# Substitutions in an antibody Fv against a DUF4287 protein

The target was a bacterial DUF4287 domain-containing protein: MSFQAYLDNVETKTGQSAEQLKAAAIDKGLADGSGLAPGVKATAIVDWLKRDFDLGHGHAMSIVAYIKGKRS

The starting Fv, with heavy (H:) and light (L:) chains each numbered sequentially, was: VH: QITLKESGPTLVKPTQTLTLTCSFSGFSLTNEDMSVGWIRQPPGKALEWLALIYASNNSAHTTSLKTRLTISKDTSKNQVVLTMTNMDPVDTATYYCARGAMLGESMDHTFDIWGQGTTVTVSS VL: ELVLTQPPSVSAAPGQKVTISCSGSSSKMRLLYVSWYQQLPGTAPKLLIYDNNKRPSGIPDRFSGSKSGTSATLGITGLQTGDEADYYCGTVEPILDVHVFGGGTELTVL

Here is the predicted structure of the unmutated complex.
């Protein structure tokens, strides 16, 4: 599926927009508004999203890409 | 150069557990854009996807065999292990491991590099 | 569960064009990306097409892919005897993270 289709599914499943999940990642120290926080790998964000939001790999990676600045 | 190679027993008795190892080089399961999957092919039949494991703690399994399959990794050794319980003669197949990769616009992994396969016979 | 259906076999003469269809059993197929694999006799599969219509490096442009609605198509032009192989389509059901292959199509070059 496309990037936007994954983001749409994430919102449907979690009730959270990509922007809300980015804000939550910042609150946990996983991101800093410009991307992943220093020393944080995509794996840490994927594990957090699986644990707390039950997201599969593709859906979690779409949020990682969104945090890094991807919009389309 | 990216390579994958399957290893394990070539003959298994019914009810036994099959353990296959995929040893790979040229990439690492530290990159979330990469994964390793297992696909089998019974003689003269179609490809059947079995399981896949990511750099994260995520894995996926074909629905029909989910209770029989375990997939695990040792990232430092560049190895992925498939375990399949309660083997039956219908499980006789060539077993492939393959690299999954995010290649383009899709967030999905596509199997872009395959091992040569190992043939496993389940004989009573 | 999503099923990908392919014709069991197709054939054409050297130099001709052939197409191989891949039909999805669900309207979800409209949003999914399709890959195509070639399996030469006695060998492992090889990726030919990803993201519906893109070729990895080393795949000649006489191999093409397209997708319309719930159906994907592999096109092969300038057929060669070396194209004689089995061809599989594949996709991912994204909610379950389940990878699916079609039943395969045997191409004979006569």
């Amino acid at each position: 599926m496309s990037f936007q289709a994954y983001l749409d599914n994430v919102e449907t499943k979690t009730g959270q927009s990509a922007e809300q999940l980015k804000a939550a990642a910042i609150d946990k120290g996983l991101a800093d508004g410009s991307g992943l926080a220093p020393g944080v790998k995509a794996t840490a964000i994927v594990d957090w999203l699986k644990r707390d939001f039950d997201l599969g790999h593709g859906h979690a990676m779409s949020i990682v890409a969104y945090i890094k600045g991807k919009r389309s | 150069q990216i390579t994958l190679k399957e290893s394990g027993p070539t003959l298994v008795k019914p009810t036994q557990t099959l353990t296959l190892t995929c040893s790979f080089s040229g990439f690492s399961l530290t990159n979330e854009d990469m994964s390793v999957g297992w696909i089998r092919q019974p003689p003269g039949k179609a490809l059947e996807w079995l399981a896949l494991i990511y750099a994260s703690n995520n894995s996926a399994h074909t629905t029909s065999l989910k209770t029989r399959l375990t997939i695990s990794k040792d990232t430092s050794k560049n190895q992925v292990v498939l375990t399949m319980t309660n083997m039956d003669p219908v499980d006789t197949a060539t077993y492939y491991c393959a690299r999954g990769a995010m290649l383009g616009e899709s967030m999905d992994h596509t199997f872009d590099i395959w091992g040569q396969g190992t043939t496993v016979t389940v004989s009573s | 569960e999503l099923v990908l259906t392919q014709p069991p076999s197709v054939s054409a003469a050297p130099g001709q064009k052939v197409t191989i269809s891949c039909s999805g059993s669900s309207s979800k197929m409209r949003l999914l990306y399709v890959s195509w694999y070639q399996q030469l006799p006695g060998t492992a599969p090889k990726l030919l097409i990803y993201d519906n219509n893109k070729r990895p490096s080393g795949i000649p442009d006489r191999f093409s892919g397209s997708k319309s609605g719930t159906s994907a198509t592999l096109g092969i032009t300038g057929l060669q005897t070396g194209d004689e192989a089995d061809y599989y389509c594949g996709t991912v059901e994204p909610i379950l993270d389940v990878h699916v292959f079609g039943g395969g199509t045997e191409l004979t070059v006569l």

All structures and effects on binding here were computed from predictions of the interface, not measured.

## 1. H:Y54→N/H:E105→T

H:Y54 in CDR-H2 rested against target H57, while H:E105 in CDR-H3 had no steady partner. For binding, the pair was predicted to be highly detrimental. No reliable pose emerged. Losing the ring beside the histidine may have mattered, but neither substitution was tested alone.

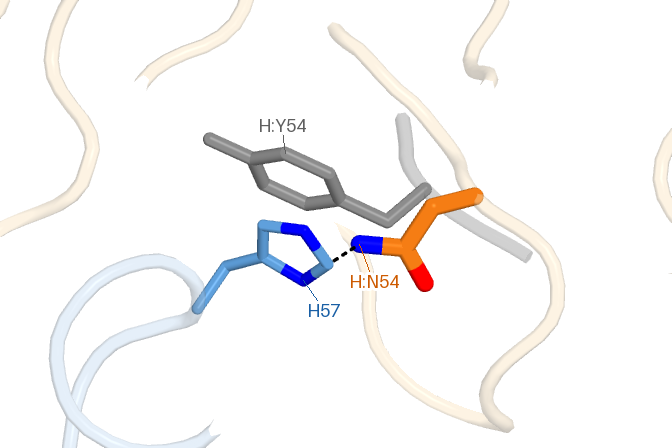
H:Y54→N near target H57, with the old side chain gray, the new one orange and target residues blue. The close-ups each come from a single predicted structure, whose polar contacts are dashed; only those that persist from model to model count as bonds in the text.

## 2. H:N57→P

H:N57 in CDR-H2 lay against target D47 and made backbone hydrogen bonds with D47 and K50. The modelled interface was less stable after the substitution. Proline only grazed target T43 and D47, probably because its ring restricts the backbone and leaves no amide hydrogen to donate.

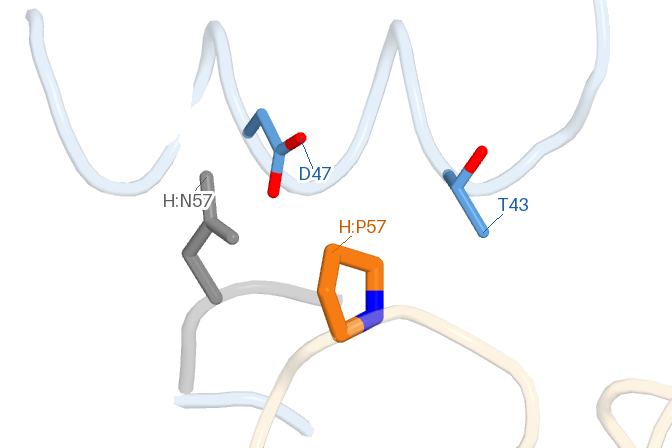
H:N57→P with target T43 and D47.

## 3. H:M107→K/L:Y33→D

H:M107 in CDR-H3 nestled against target Y6, M61 and S62, and L:Y33 in CDR-L1 touched target M1 and S2. This variant was expected to bind far less tightly than the baseline. It could not be placed with confidence. Burying lysine's charge among largely nonpolar neighbours would be costly, though the aspartate may also have contributed.

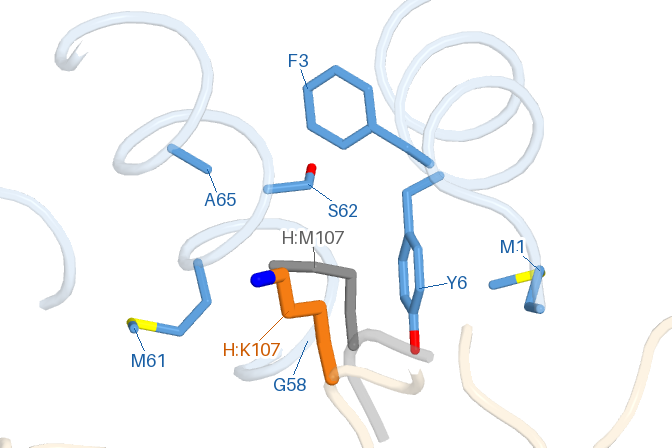
H:M107→K among target residues including Y6, M61 and S62.

## 4. H:N58→T/H:D108→Y

H:N58 in CDR-H2 hydrogen-bonded to target K50, and H:D108 in CDR-H3 to target Y6 and the M1 backbone. Here the substitutions sharply lowered predicted binding. With no dependable pose, disruption of those polar contacts remained only a plausible explanation.

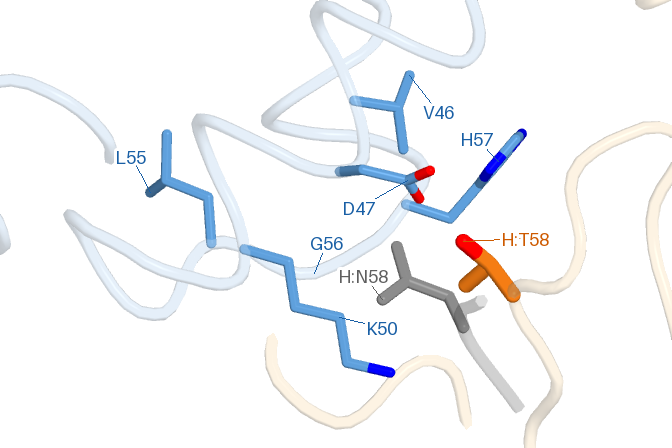
H:N58→T near target D47, K50 and H57.

## 5. H:E32→Y/H:M107→Y

H:E32 in CDR-H1 contacted target A42, T43, V46, H57 and M61, hydrogen-bonding to T43 and H57. H:M107 met target Y6, M61 and S62. The variant was computed to be a much weaker binder than the baseline. Its pose was uncertain, but a bulky ring may have fitted poorly in the glutamate's place.

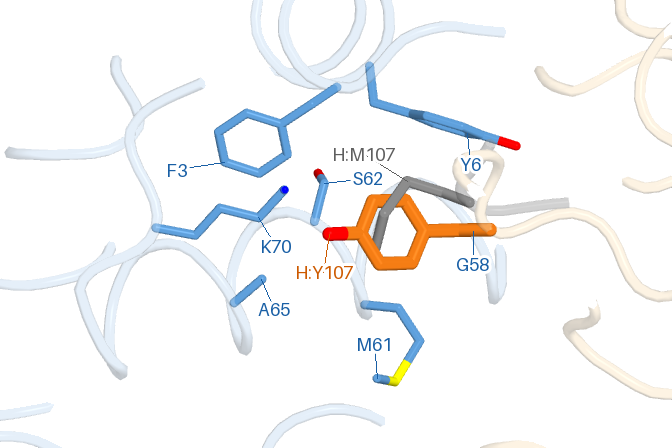
H:M107→Y near target F3, Y6 and M61.

## 6. H:N57→D/H:M107→F

H:N57 still engaged target D47 and K50, and H:M107 target Y6, M61 and S62. Once both were replaced, the predicted interaction was strengthened, and this variant became the baseline.

H:F107 kept methionine's partners and also reached target F3, G58, A65 and K70. H:D57 retained the backbone hydrogen bonds but put a negative charge beside target D47. A broad, rigid ring filling the space between target helices plausibly outweighed that repulsion, although the two effects were not separated.

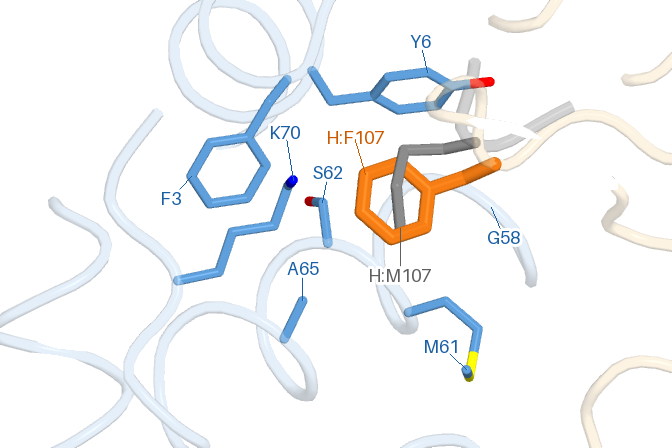
H:M107→F with target F3, Y6, G58, M61, S62, A65 and K70.

## 7. H:Y54→W/H:D57→N

H:Y54 leaned on target H57, and H:D57 sat near the like-charged target D47. In predicted binding, the pair was beneficial, and both substitutions were carried forward.

Tryptophan stayed against the histidine, while the restored asparagine added a hydrogen bond to target D47. H:D108 also gained hydrogen bonds with target M1 and Y6. Relief of charge repulsion, a larger aromatic face, or both could explain the gain.

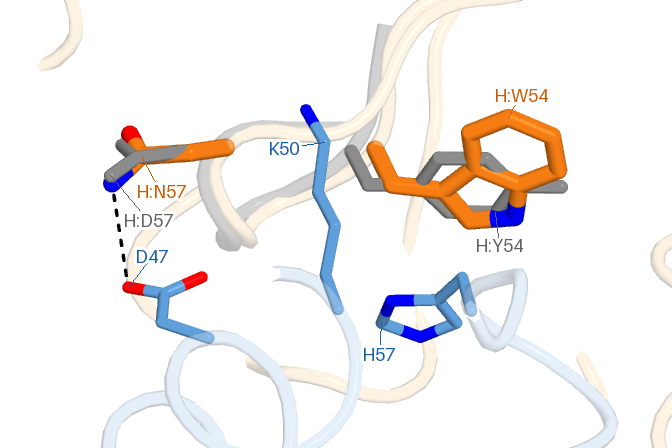
H:D57→N and H:Y54→W with target D47, K50 and H57.

## 8. H:S56→E/H:F107→Y

H:S56 in CDR-H2 touched target V46 and hydrogen-bonded to target H57, while H:F107 filled the pocket around target Y6 and M61. The modelled interface was about as stable as before, so the baseline stood.

Tyrosine kept most of the pocket contacts, suggesting that it was not solely responsible for variant 5's result. H:E56 met target T43, and H:N58 took over from H:N57 in bonding to target D47, so gains and losses may have cancelled.

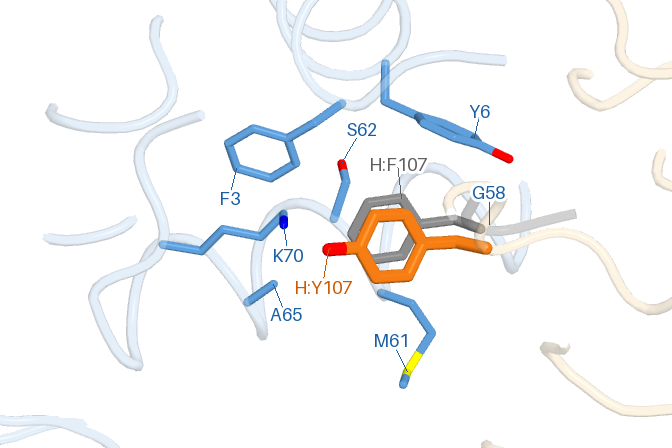
H:F107→Y near target F3, Y6, M61 and K70.

## 9. H:S106→Y

H:S106 in CDR-H3 only brushed target M1 and Y6. Taken alone, this substitution was expected to loosen binding. Tyrosine merely skimmed target M1 and S2. Although the light chain gained hydrogen bonds, H:E32, H:S56 and H:N57 lost some, suggesting that the added bulk shifted the heavy-chain loops.

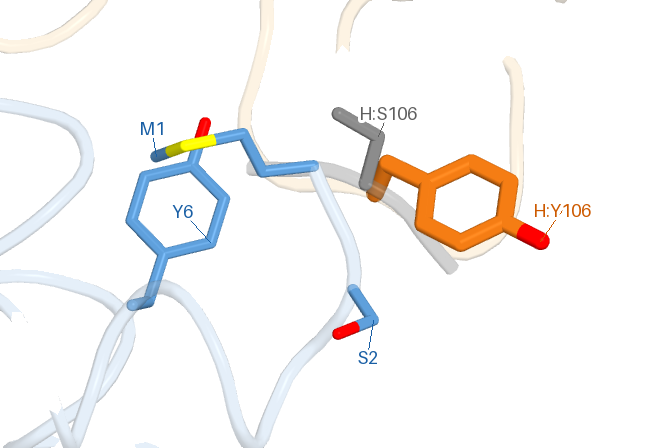
H:S106→Y with target M1, S2 and Y6.

## 10. L:Y33→K

L:Y33 lay against target M1 and S2. Here the substitution kept predicted binding roughly steady and was not retained. Lysine scarcely reached target M1, while H:M102 picked up target M61. The ring's contact with the target's N-terminus apparently contributed little.

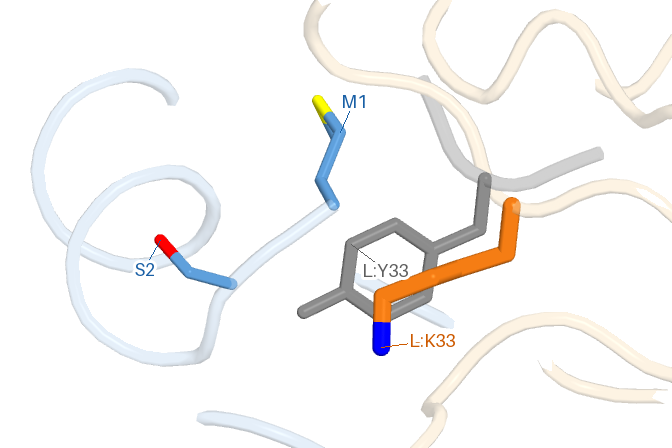
L:Y33→K with target M1 and S2.

## 11. H:N57→R/H:S106→F

H:N57 hydrogen-bonded with target D47 and K50, and H:S106 lightly touched target M1 and Y6. The variant was a weaker predicted binder than the baseline.

Arginine stayed against target D47 but formed no salt bridge and lost part of asparagine's hydrogen bonding, a reminder that opposite charges also need suitable geometry. Phenylalanine hardly touched target M1. Either substitution could have been costly.

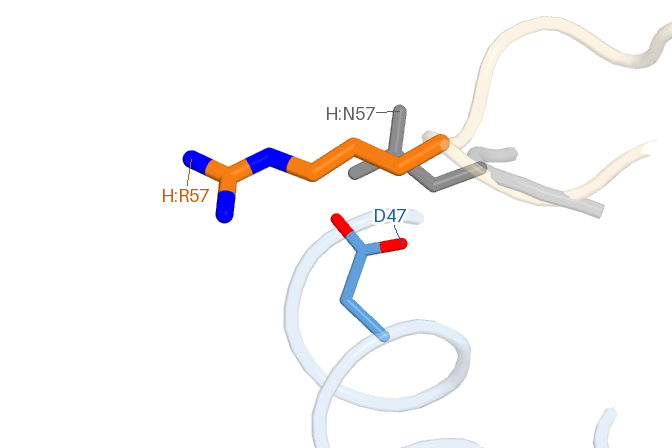
H:N57→R with target D47.

## 12. H:E32→D

In this baseline, H:E32 contacted target A42 and M61 and made a backbone hydrogen bond with target H57. The computed interface was less stable afterwards. Aspartate touched target H57 and M61 but lost A42 and that bond, and H:S56 and H:N57 also lost hydrogen bonds. Since the charge was unchanged, shorter reach was the likely cause.

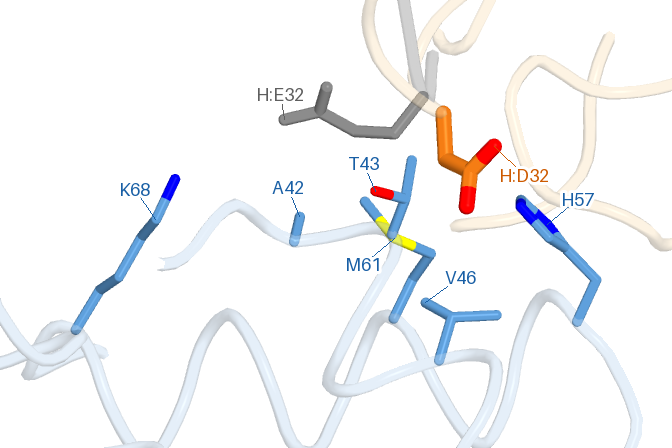
H:E32→D near target A42, H57 and M61.

## 13. L:Y33→T

The L:Y33 ring rested on target M1 and S2. This variant was predicted to bind about as tightly as the baseline, which was kept. Threonine made only glancing contact with target M1, again suggesting that the position did not need a ring.

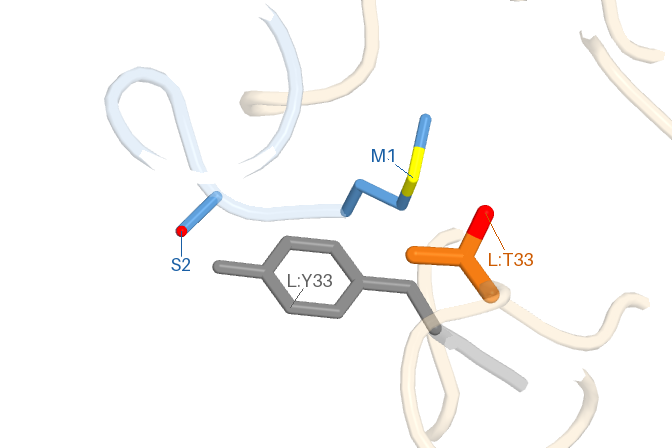
L:Y33→T with target M1 and S2.

## 14. L:L31→I

L:L31 in CDR-L1 just reached target M1 and S2. The substitution left computed binding essentially unchanged and was not adopted. Isoleucine settled more closely against target M1, but exchanging similar nonpolar side chains at the rim probably offered little.

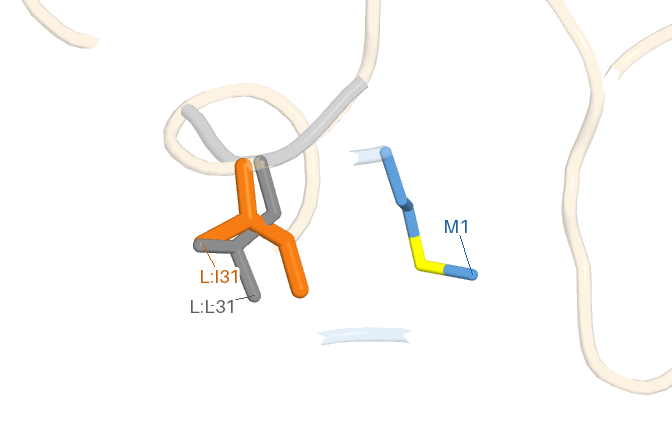
L:L31→I with target M1.

## 15. H:D108→E

H:D108 hydrogen-bonded to target Y6 and the M1 backbone. The variant was a stronger predicted binder and became the baseline.

Glutamate preserved those bonds and also packed against target Y6, although H:E105 lost a salt bridge to target K70. The extra methylene probably supplied contact with the ring while keeping the carboxylate within reach of its partners.

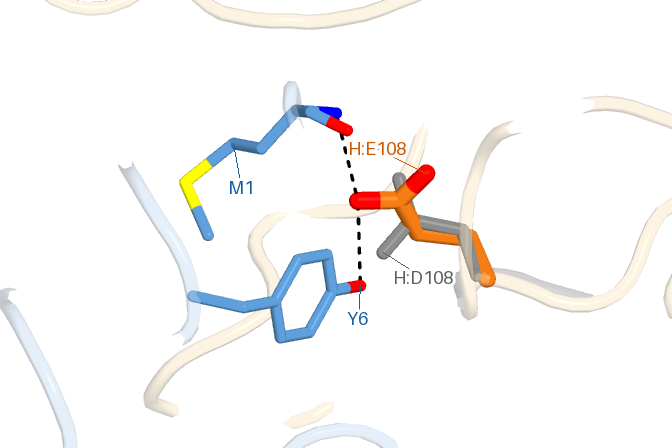
H:D108→E with target M1 and Y6.

## 16. H:N57→S/H:F107→I

H:N57 bonded with target D47 and K50, and H:F107 spanned the pocket from target F3 to K70. Once these substitutions were made, the modelled interaction was undermined. Serine held no steady contact, and isoleucine lost target M61 and A65. Both replacements may have been too small.

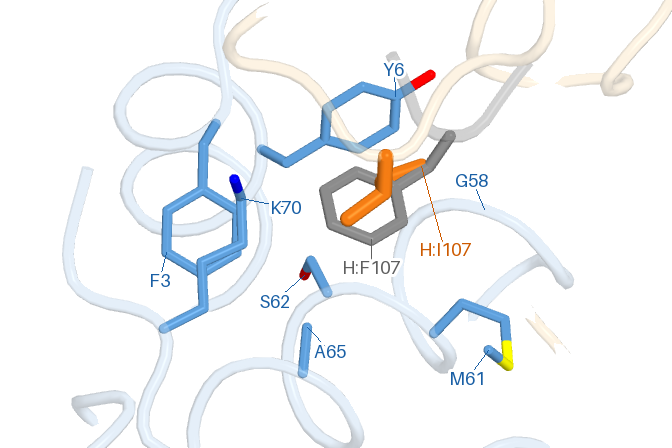
H:F107→I near target Y6, M61 and A65.

## 17. H:N58→E/H:F107→Q

H:N58 lay against target K50 and H57, while H:F107 occupied the pocket beside target Y6. As far as predicted binding went, the pair was detrimental. Glutamate kept target K50 but brought like charge near D47, and glutamine lost target F3, A65 and K70. Repulsion and poorer nonpolar packing were both plausible causes.

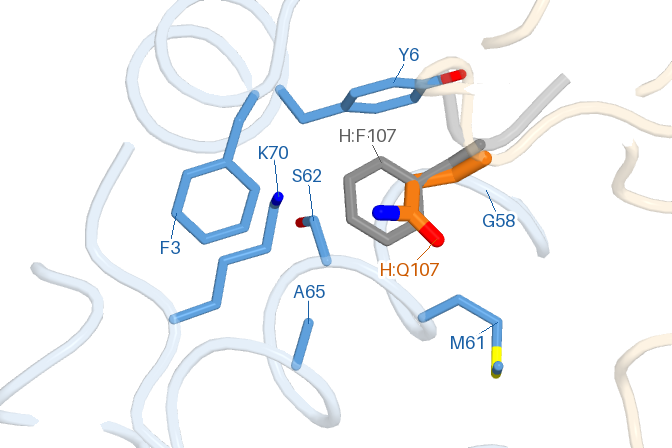
H:F107→Q near target F3, Y6, A65 and K70.

## 18. H:N57→D/H:F107→W

H:N57 held target D47 and K50, and H:F107 sat among target F3, Y6, M61 and their neighbours. The predicted interface was far less stable afterwards.

Aspartate had no steady contact, whereas tryptophan kept most pocket partners and hydrogen-bonded to the backbones of target M1 and G58. The contacts did not fully explain so large a loss. Since H:D57 had stayed engaged in variant 6, the larger ring may have displaced the binder.

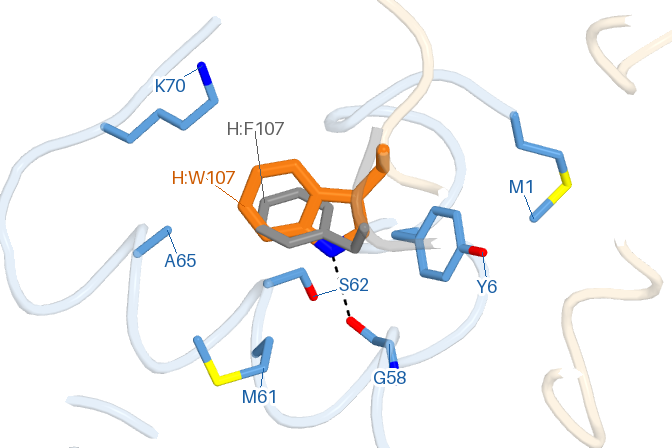
H:F107→W near target M1, Y6, G58 and M61.

## The final design and what the predictions favored

The best design was variant 15, which carried H:Y54→W/H:M107→F/H:D108→E relative to the start. Its interface was confidently modelled, and it was predicted to bind far better than the starting Fv.

Its sequence was: VH: QITLKESGPTLVKPTQTLTLTCSFSGFSLTNEDMSVGWIRQPPGKALEWLALIWASNNSAHTTSLKTRLTISKDTSKNQVVLTMTNMDPVDTATYYCARGAMLGESFEHTFDIWGQGTTVTVSS VL: ELVLTQPPSVSAAPGQKVTISCSGSSSKMRLLYVSWYQQLPGTAPKLLIYDNNKRPSGIPDRFSGSKSGTSATLGITGLQTGDEADYYCGTVEPILDVHVFGGGTELTVL

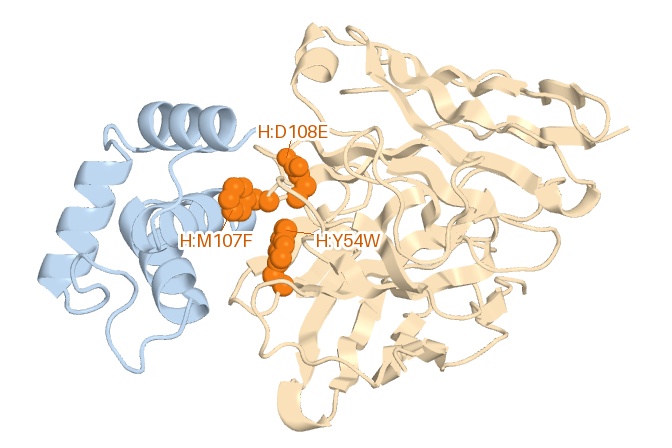
The final complex, with the target pale blue, the binder pale orange and side chains differing from the start as orange spheres.

The predictions favored an interface carried by the heavy chain. In CDR-H3, they preferred phenylalanine at H:107, in the pocket lined by target F3, Y6, M61 and A65, and glutamate at H:108, against target M1 and Y6. Tyrosine at H:107 appeared tolerable in one setting, while variants with lysine, isoleucine, glutamine or tryptophan there fared worse, always alongside a second substitution.

Around target D47, K50 and H57, they favored glutamate's reach at H:32, an aromatic ring at H:54, and neutral, hydrogen-bonding asparagines at H:57 and H:58. They argued against proline at H:57 and bulky rings at H:106, and more tentatively against negative charge near target D47. L:31 and L:33 tolerated single substitutions but offered no predicted gain.